# Shaping a minibinder against a Meloidogyne FH2 domain-containing protein

The target is an FH2 domain-containing protein from Meloidogyne, the root-knot nematodes, and the sequence used here may be just one domain of it. The site is a mostly helical surface, edged by loops, where hydrophobic side chains lie among charged ones.

Target sequence: MSFEDEQLSNQLEGWNALPAETLSKIKVIKSDAALLPTQKQELINALIDGLPDKAIDMIPDPPEFNKIPKELKECFKQIFRRKEKFSFKCMKADEMIYTLPDDQKAIFTAFKNSIIVFMGYT

Starting design: MSRRARERLRELYEAKDAFAEAADRLYLELRKIIPDQREVDRIYYRIMEPGERAFNRAKEAIFEEDRRER

The two are predicted to dock like this:
């Protein structure tokens, strides 16, 4: 593991909570020069989809998430727990966000962005 | 959301996916030609960033139109 890979891993709090085997596989995928950027993303999405439902709970909360009812948080998280193409999950998330009051829209948009970063879109 | 707005959102996401596939093919060719991998990665992100901004603006326009039609 390179120095840069270890620093990146330590900077992503949600990734540090993943099983060590899963984190190792993600690092191999990200460093694989034979993989195209969209292939890397879909492979990481598939690895996360294969984990227990708790993996989504490891993603850092956005600002003001404590103001959101638990049931609404779980409803949004369930979108990303399904075994679906990542872009489809993002589309369904946008449909849900559209229905929310403006202050909640901003909070869930921030959370969606955290999920996207978690899935390797950096 | 109206059925029309959902259909437009789906089409927009499909176009984003197609754009990403095209960018990947360009990335592969850049890797063959440009020896500095960091430079290739920077070029790739500079292509993707404006595309993401355009996608987000179009998404906002779909939602704005749907709200006006309610």
């Amino acid at each position: 593991m390179s120095f840069e890979d270890e620093q990146l891993s330590n900077q992503l709090e949600g990734w540090n909570a993943l099983p060590a085997e899963t984190l190792s596989k993600i690092k191999v995928i990200k460093s694989d020069a034979a993989l195209l950027p969209t292939q890397k993303q879909e492979l990481i999405n598939a690895l996360i989809d294969g984990l227990p439902d708790k993996a989504i709970d490891m993603i850092p909360d956005p600002p003001e998430f404590n103001k959101i009812p638990k049931e609404l948080k779980e409803c949004f998280k369930q979108i990303f727990r399904r075994k679906e193409k990542f872009s489809f999950k993002c589309m369904k998330a946008d449909e849900m966000i559209y229905t929310l009051p403006d202050d909640q829209k901003a909070i869930f948009t921030a959370f969606k962005n955290s999920i996207i970063v978690f899935m390797g879109y950096t | 959301m109206s059925r029309r707005a959902r259909e437009r959102l789906r089409e927009l996401y499909e176009a984003k996916d197609a754009f990403a596939e095209a960018a990947d093919r360009l990335y592969l060719e850049l890797r063959k030609i440009i020896p500095d991998q960091r430079e290739v990665d920077r070029i790739y992100y500079r292509i993707m960033e404006p595309g993401e901004r355009a996608f987000n603006r179009a998404k906002e326009a779909i939602f704005e139109e749907d709200r006006r039609e309610r």

The binder has 70 residues and meets the target with two helices. Helix 1 runs past target residues E95, M91 and S87 toward L36 and P37, while helix 2 reaches the target's P37, D94 and Y98. Every structure and binding effect described here is computed, not measured. Each round changes one binder residue in the baseline, the best design up to that point.

## Round 1: Y13R

The binder with Y13R is predicted to be a far weaker hit than the baseline. Y13, on helix 1, lies against target residues S87, C90 and M91 and hydrogen bonds to D94. With arginine there, the binder cannot be placed reliably, so there are no new contacts to read. Arginine could in principle pair with D94, but a flexible, charged chain is probably a poor substitute for a broad ring tipped with a hydroxyl. We keep the tyrosine.

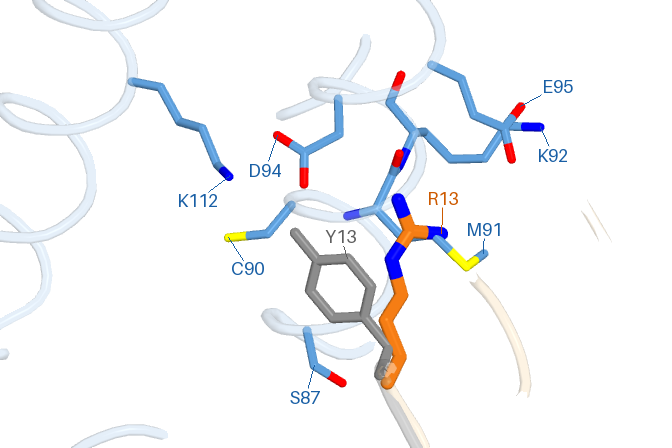
Y13R laid onto the earlier design's pose near target S87, C90, M91 and D94, with the old side chain gray, the new one orange and target residues blue. Each close-up shows one of several predicted models, with close polar atoms joined by dashes; the text goes by what most predictions agree on, which may be fewer bonds.

## Round 2: R31L

The predicted affinity with R31L roughly equals that of the baseline. The binder's R31, on helix 1, donates a hydrogen bond to the backbone of A33 in a target loop. Leucine has no side-chain donor and finds no lasting contact of its own. The bond therefore looks dispensable, or its loss is offset by removing the arginine. The baseline is unchanged.

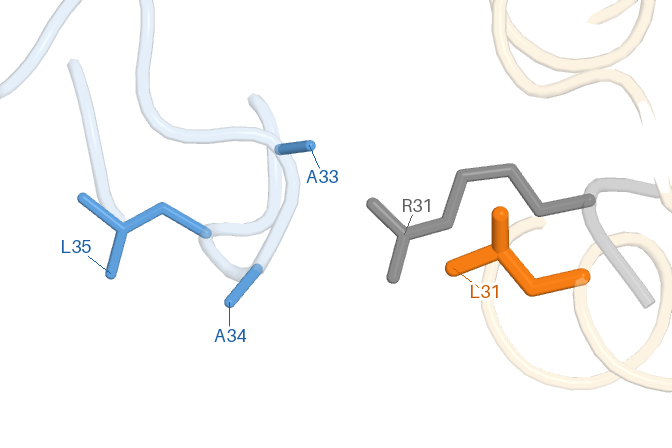
R31L beside target residues A33, A34 and L35.

## Round 3: R10P

R10P is predicted to make the binder bind the target far worse. The binder's R10 rests against target M91, and the proline variant has no dependable docked position. Proline lacks the amide hydrogen a helix needs and restricts the backbone, so the likely trouble is distortion of helix 1, one turn from Y13. That tells us little about the value of arginine itself, which stays.

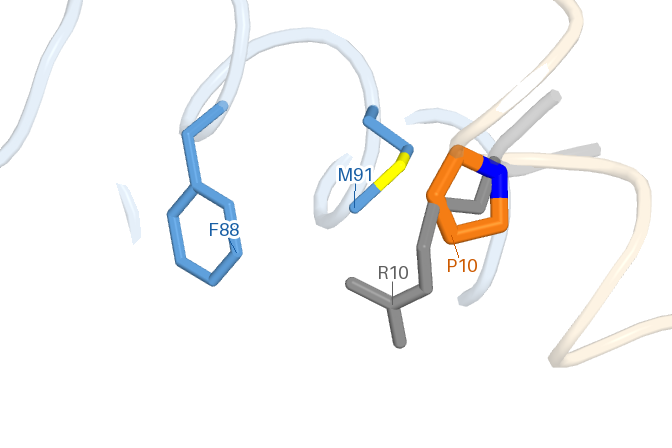
R10P near target residues F88 and M91.

## Round 4: F63L

With F63L, the binder is a comparable hit to the baseline in the prediction. F63, on helix 2, leans against the target's Y98, and leucine does the same. A sizeable hydrophobic side chain seems sufficient here, with no evident need for ring-to-ring contact. With nothing gained, F63 is retained.

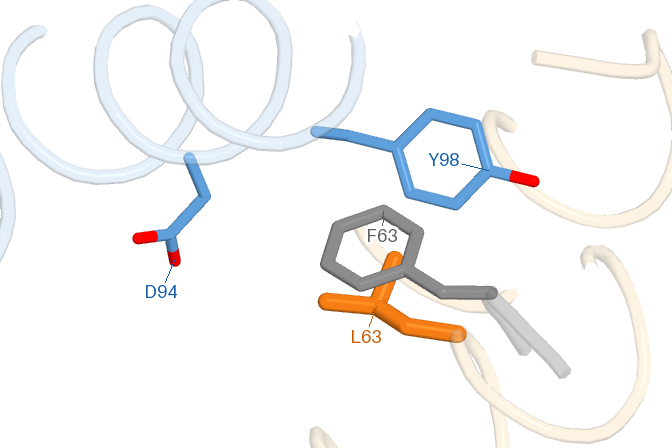
F63L with target residues D94 and Y98.

## Round 5: L28A

The computed affinity with L28A exceeds that of the baseline. The binder's L28, on helix 1, sits against L36 in a target loop, which alanine only grazes. Elsewhere, the binder's K16 gains a hydrogen bond to the backbone of target T122, and its Q37 comes to rest on target A33. Trimming the leucine may let the binder settle more closely, and alanine also suits a helix well. L28A enters the baseline.

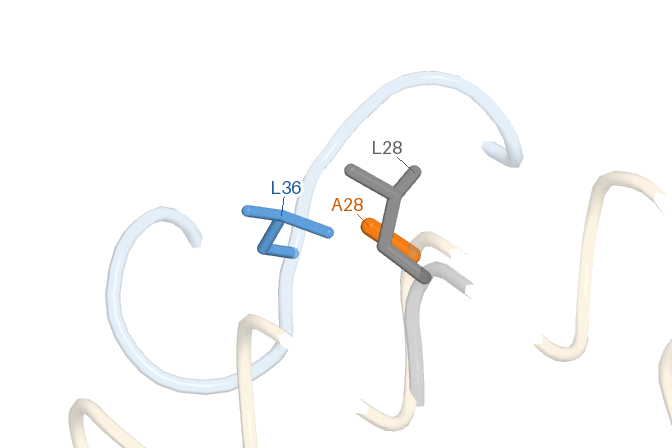
L28A next to target residue L36.

## Round 6: R31Q

R31Q makes the binder bind the target better, according to the model. Glutamine preserves the hydrogen bond that arginine makes to the backbone of target A33, so the contacts alone do not explain the gain. A shorter, neutral donor may make that bond at less cost in flexibility and desolvation. This would fit round 2, where leucine shed both the charge and the bond and came out even, albeit before L28A. R31Q is carried forward.

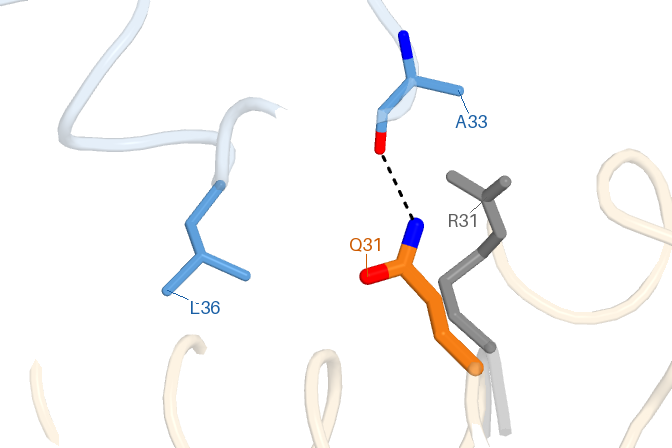
R31Q with target residues A33 and L36.

## Round 7: Y27L

The binder carrying Y27L is expected to be about as good a hit as the baseline. Y27, on helix 1, covers the target's L36 and P37, and leucine reaches both. The binder's A28 now meets L36 too, while its Q31 loses the hydrogen bond to target A33. These shifts may cancel, and the nonpolar patch appears content with either an aromatic or an aliphatic partner. Y27 stays.

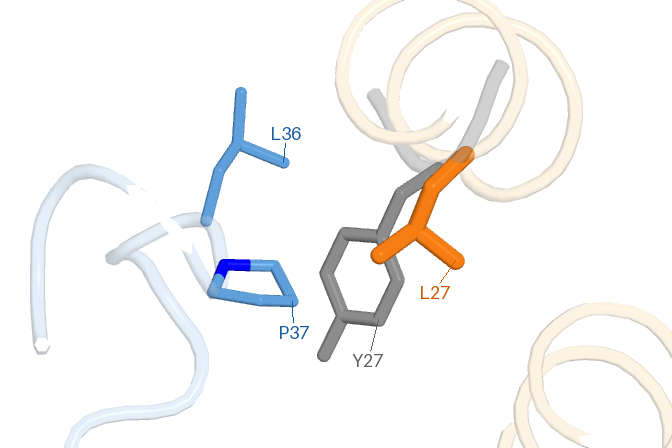
Y27L against target residues L36 and P37.

## Round 8: L9S

The modelled affinity with L9S trails that of the baseline. The binder's L9, on helix 1, lies against the target's M91, whereas serine hardly reaches it. On helix 2, the binder's R67 also loses its packing with target Y98. A small polar side chain presumably leaves the methionine poorly covered, and serine is less favorable in a helix. We keep the leucine.

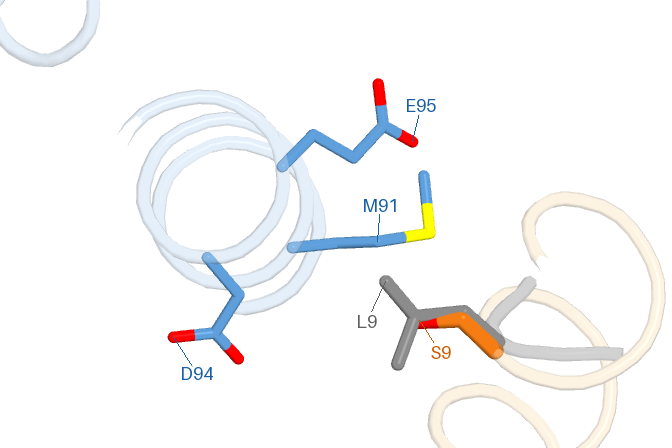
L9S near target residues M91, D94 and E95.

## Round 9: A22E

With A22E, the binder is predicted to bind the target better. Neither alanine nor glutamate at this helix 1 position makes a lasting contact with the target. The new hydrogen bonds appear elsewhere, from binder Y13 to target K112 and from binder D17 to target Y121. The effect is presumably indirect, perhaps through helix stability or overall charge, and the contacts cannot tell us which. A22E joins the baseline.

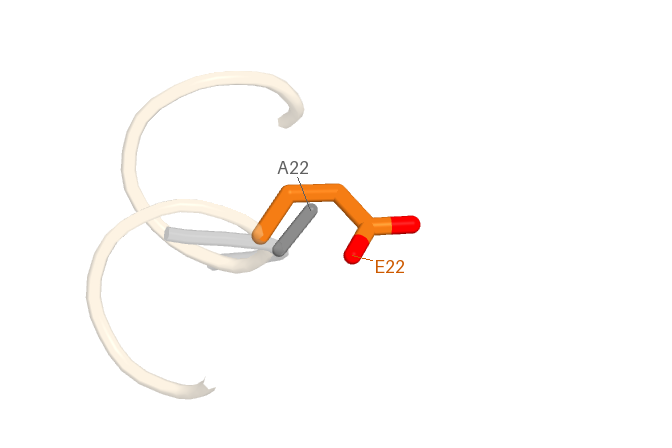
A22E, with no target residue close enough to be drawn.

## Round 10: E21D

The E21D binder comes out of the calculation as a hit on a par with the baseline. The binder's E21, on helix 1, sits near the target's E42, an apparently unfavorable pairing of negative charges. The shorter aspartate withdraws from E42 and just brushes target T38. Either the repulsion is mild, or aspartate's poorer fit to a helix offsets the relief. E21 remains.

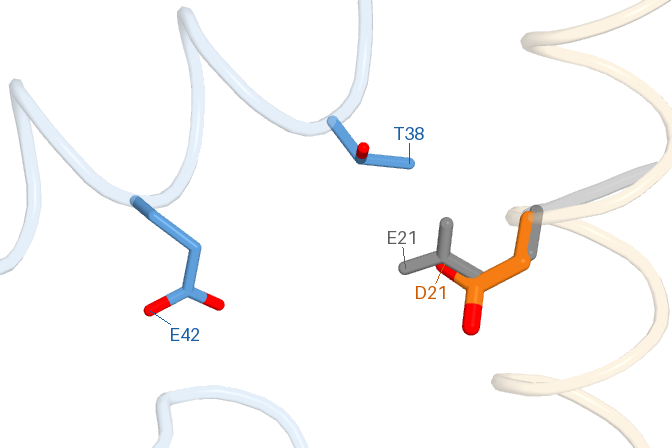
E21D with target residues T38 and E42.

## Round 11: R67Y

The affinity predicted for R67Y about matches that of the baseline. The binder's R67, on helix 2, lies along target Y98 and makes a backbone hydrogen bond with it, but brings its positive charge near target K105. Tyrosine also rests on Y98, bonds to that residue's backbone, and replaces the charge conflict with a hydrogen bond to K105. The tidier chemistry brings no clear benefit, perhaps because solvent screens charges at this end of the interface. R67 is kept.

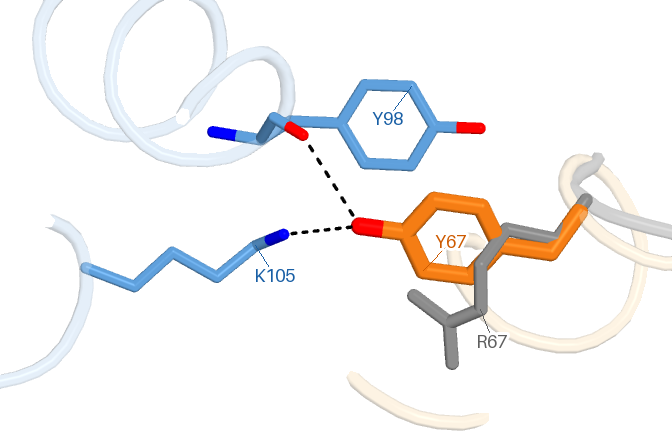
R67Y beside target residues Y98 and K105.

## Round 12: Y13K

Y13K is computed to make the binder bind far worse. In the current baseline, Y13 lies against target S87, C90 and M91 and hydrogen bonds to both D94 and K112. Lysine, like arginine earlier, leaves the model without a trustworthy binding mode. It supplies neither the flat ring nor a hydroxyl that can both donate and accept, and its charge may be unwelcome near K112. The baseline stands.

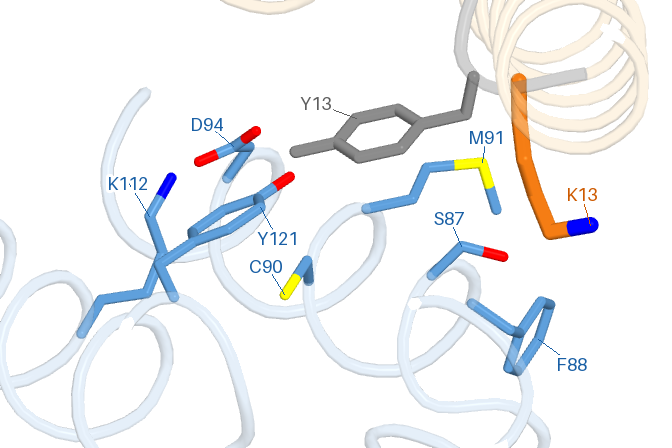
Y13K among target residues S87, C90, M91, D94 and K112.

## Round 13: R38A

The binder with R38A is a predicted hit of much the same strength as the baseline. The binder's R38, on helix 2, contacts F3 and E4 near the target's N-terminus, and alanine retains only a glancing touch on E4. Since most of the side chain can go without evident cost, this contact appears peripheral. The substitution is not adopted.

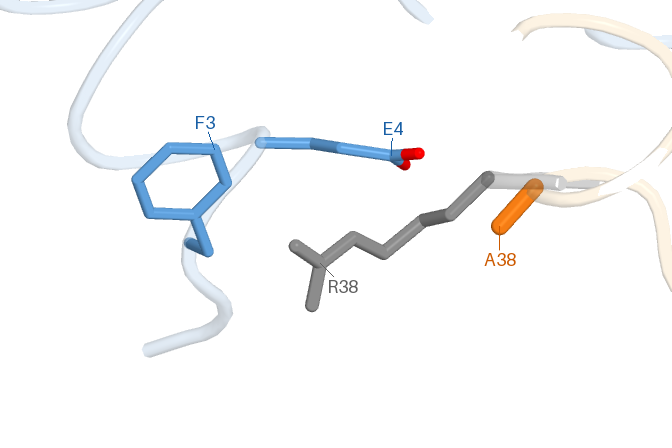
R38A near target residues F3 and E4.

## Round 14: Y13M

The predicted affinity with Y13M falls far below that of the baseline. Methionine still meets target S87 and M91 and picks up F88, but loses tyrosine's contacts with C90, D94 and K112, hydrogen bonds included. The binder's L9 gains target E95, while its R10 slips off target M91 and its K16 and D17 lose target Y121. Hydrophobic bulk alone seems unable to hold helix 1 in the same position. Y13 is retained.

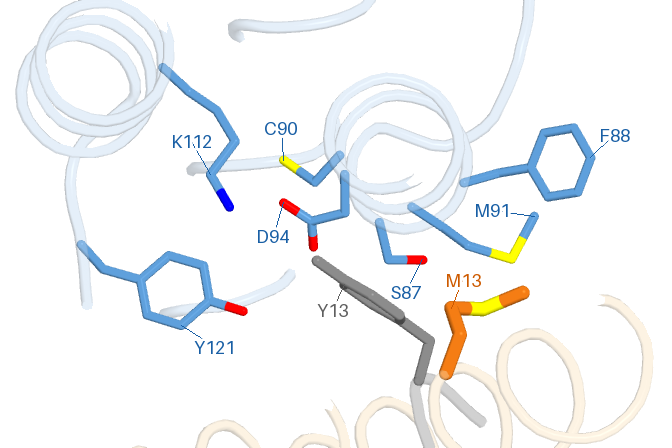
Y13M with target residues S87, F88, C90, M91, D94 and K112.

## Round 15: Y13L

Y13L, by prediction, makes the binder bind the target far worse. Like methionine, leucine contacts target S87, F88 and M91 and gives up C90, D94 and K112. Again binder L9 gains target E95, R10 loses target M91, and D17 loses its hydrogen bond to target Y121. The repeated pattern suggests that tyrosine's shape and polar tip organize the neighboring contacts, although no variant separates the ring's contribution from the hydroxyl's. The tyrosine stays.

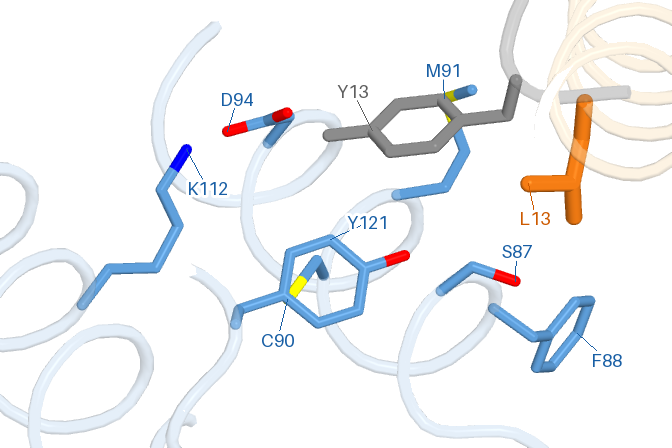
Y13L with target residues S87, F88, C90, M91, D94 and K112.

## Round 16: R6K

The binder with R6K is modelled as a comparable hit to the baseline. The binder's R6, early in helix 1, lies against target E95 and forms a salt bridge with it. Lysine keeps the charge but makes only faint contact. The bridge thus appears to add little, though general electrostatic attraction may persist. R6 is left in place.

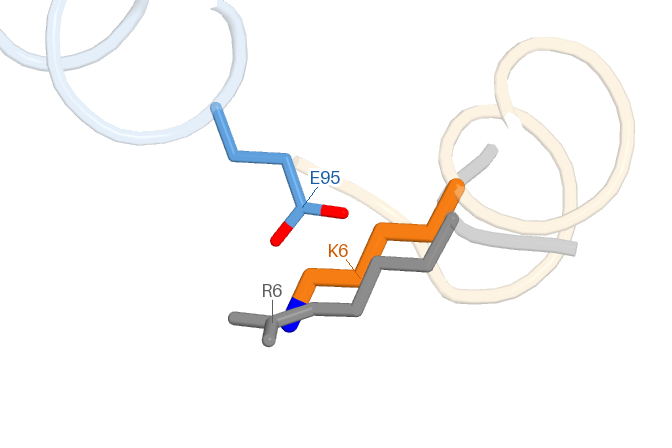
R6K beside target residue E95.

## What the target wants from a binder

The best design carries A22E/L28A/R31Q. It is predicted to bind far better than the starting design, and its interface is modelled with confidence.

Final design: MSRRARERLRELYEAKDAFAEEADRLYAELQKIIPDQREVDRIYYRIMEPGERAFNRAKEAIFEEDRRER

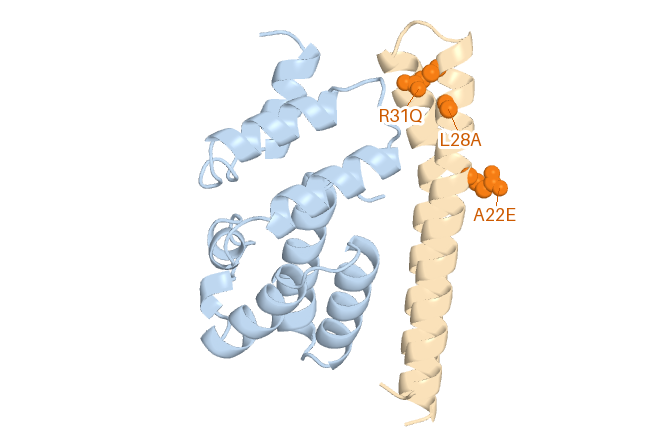
The final complex, with the target pale blue, the binder pale orange and the A22E/L28A/R31Q side chains as orange spheres.

Above all, the predictions favor tyrosine at binder position 13, covering target S87, C90 and M91 and hydrogen bonding to D94 and K112. They also favor a hydrophobic side chain such as leucine at position 9, against target M91. Toward the target's A33 and L36 loop, they prefer a small residue at position 28 and a neutral donor, glutamine, at 31. Glutamate is favored at 22, outside the contact surface.

Binder positions 27 and 63, facing target L36 and P37 and target Y98 respectively, accept either their aromatic residue or leucine, and positions 6, 21, 38 and 67 tolerate the substitutions tried. The binder's D17 and D24 hydrogen bond to target S87 and T38 respectively, and its K59 forms a salt bridge with target D94, but their importance is untested.

The changes to avoid, on these predictions, are a basic or aliphatic replacement for Y13, a small polar residue at position 9, and proline at position 10 within helix 1.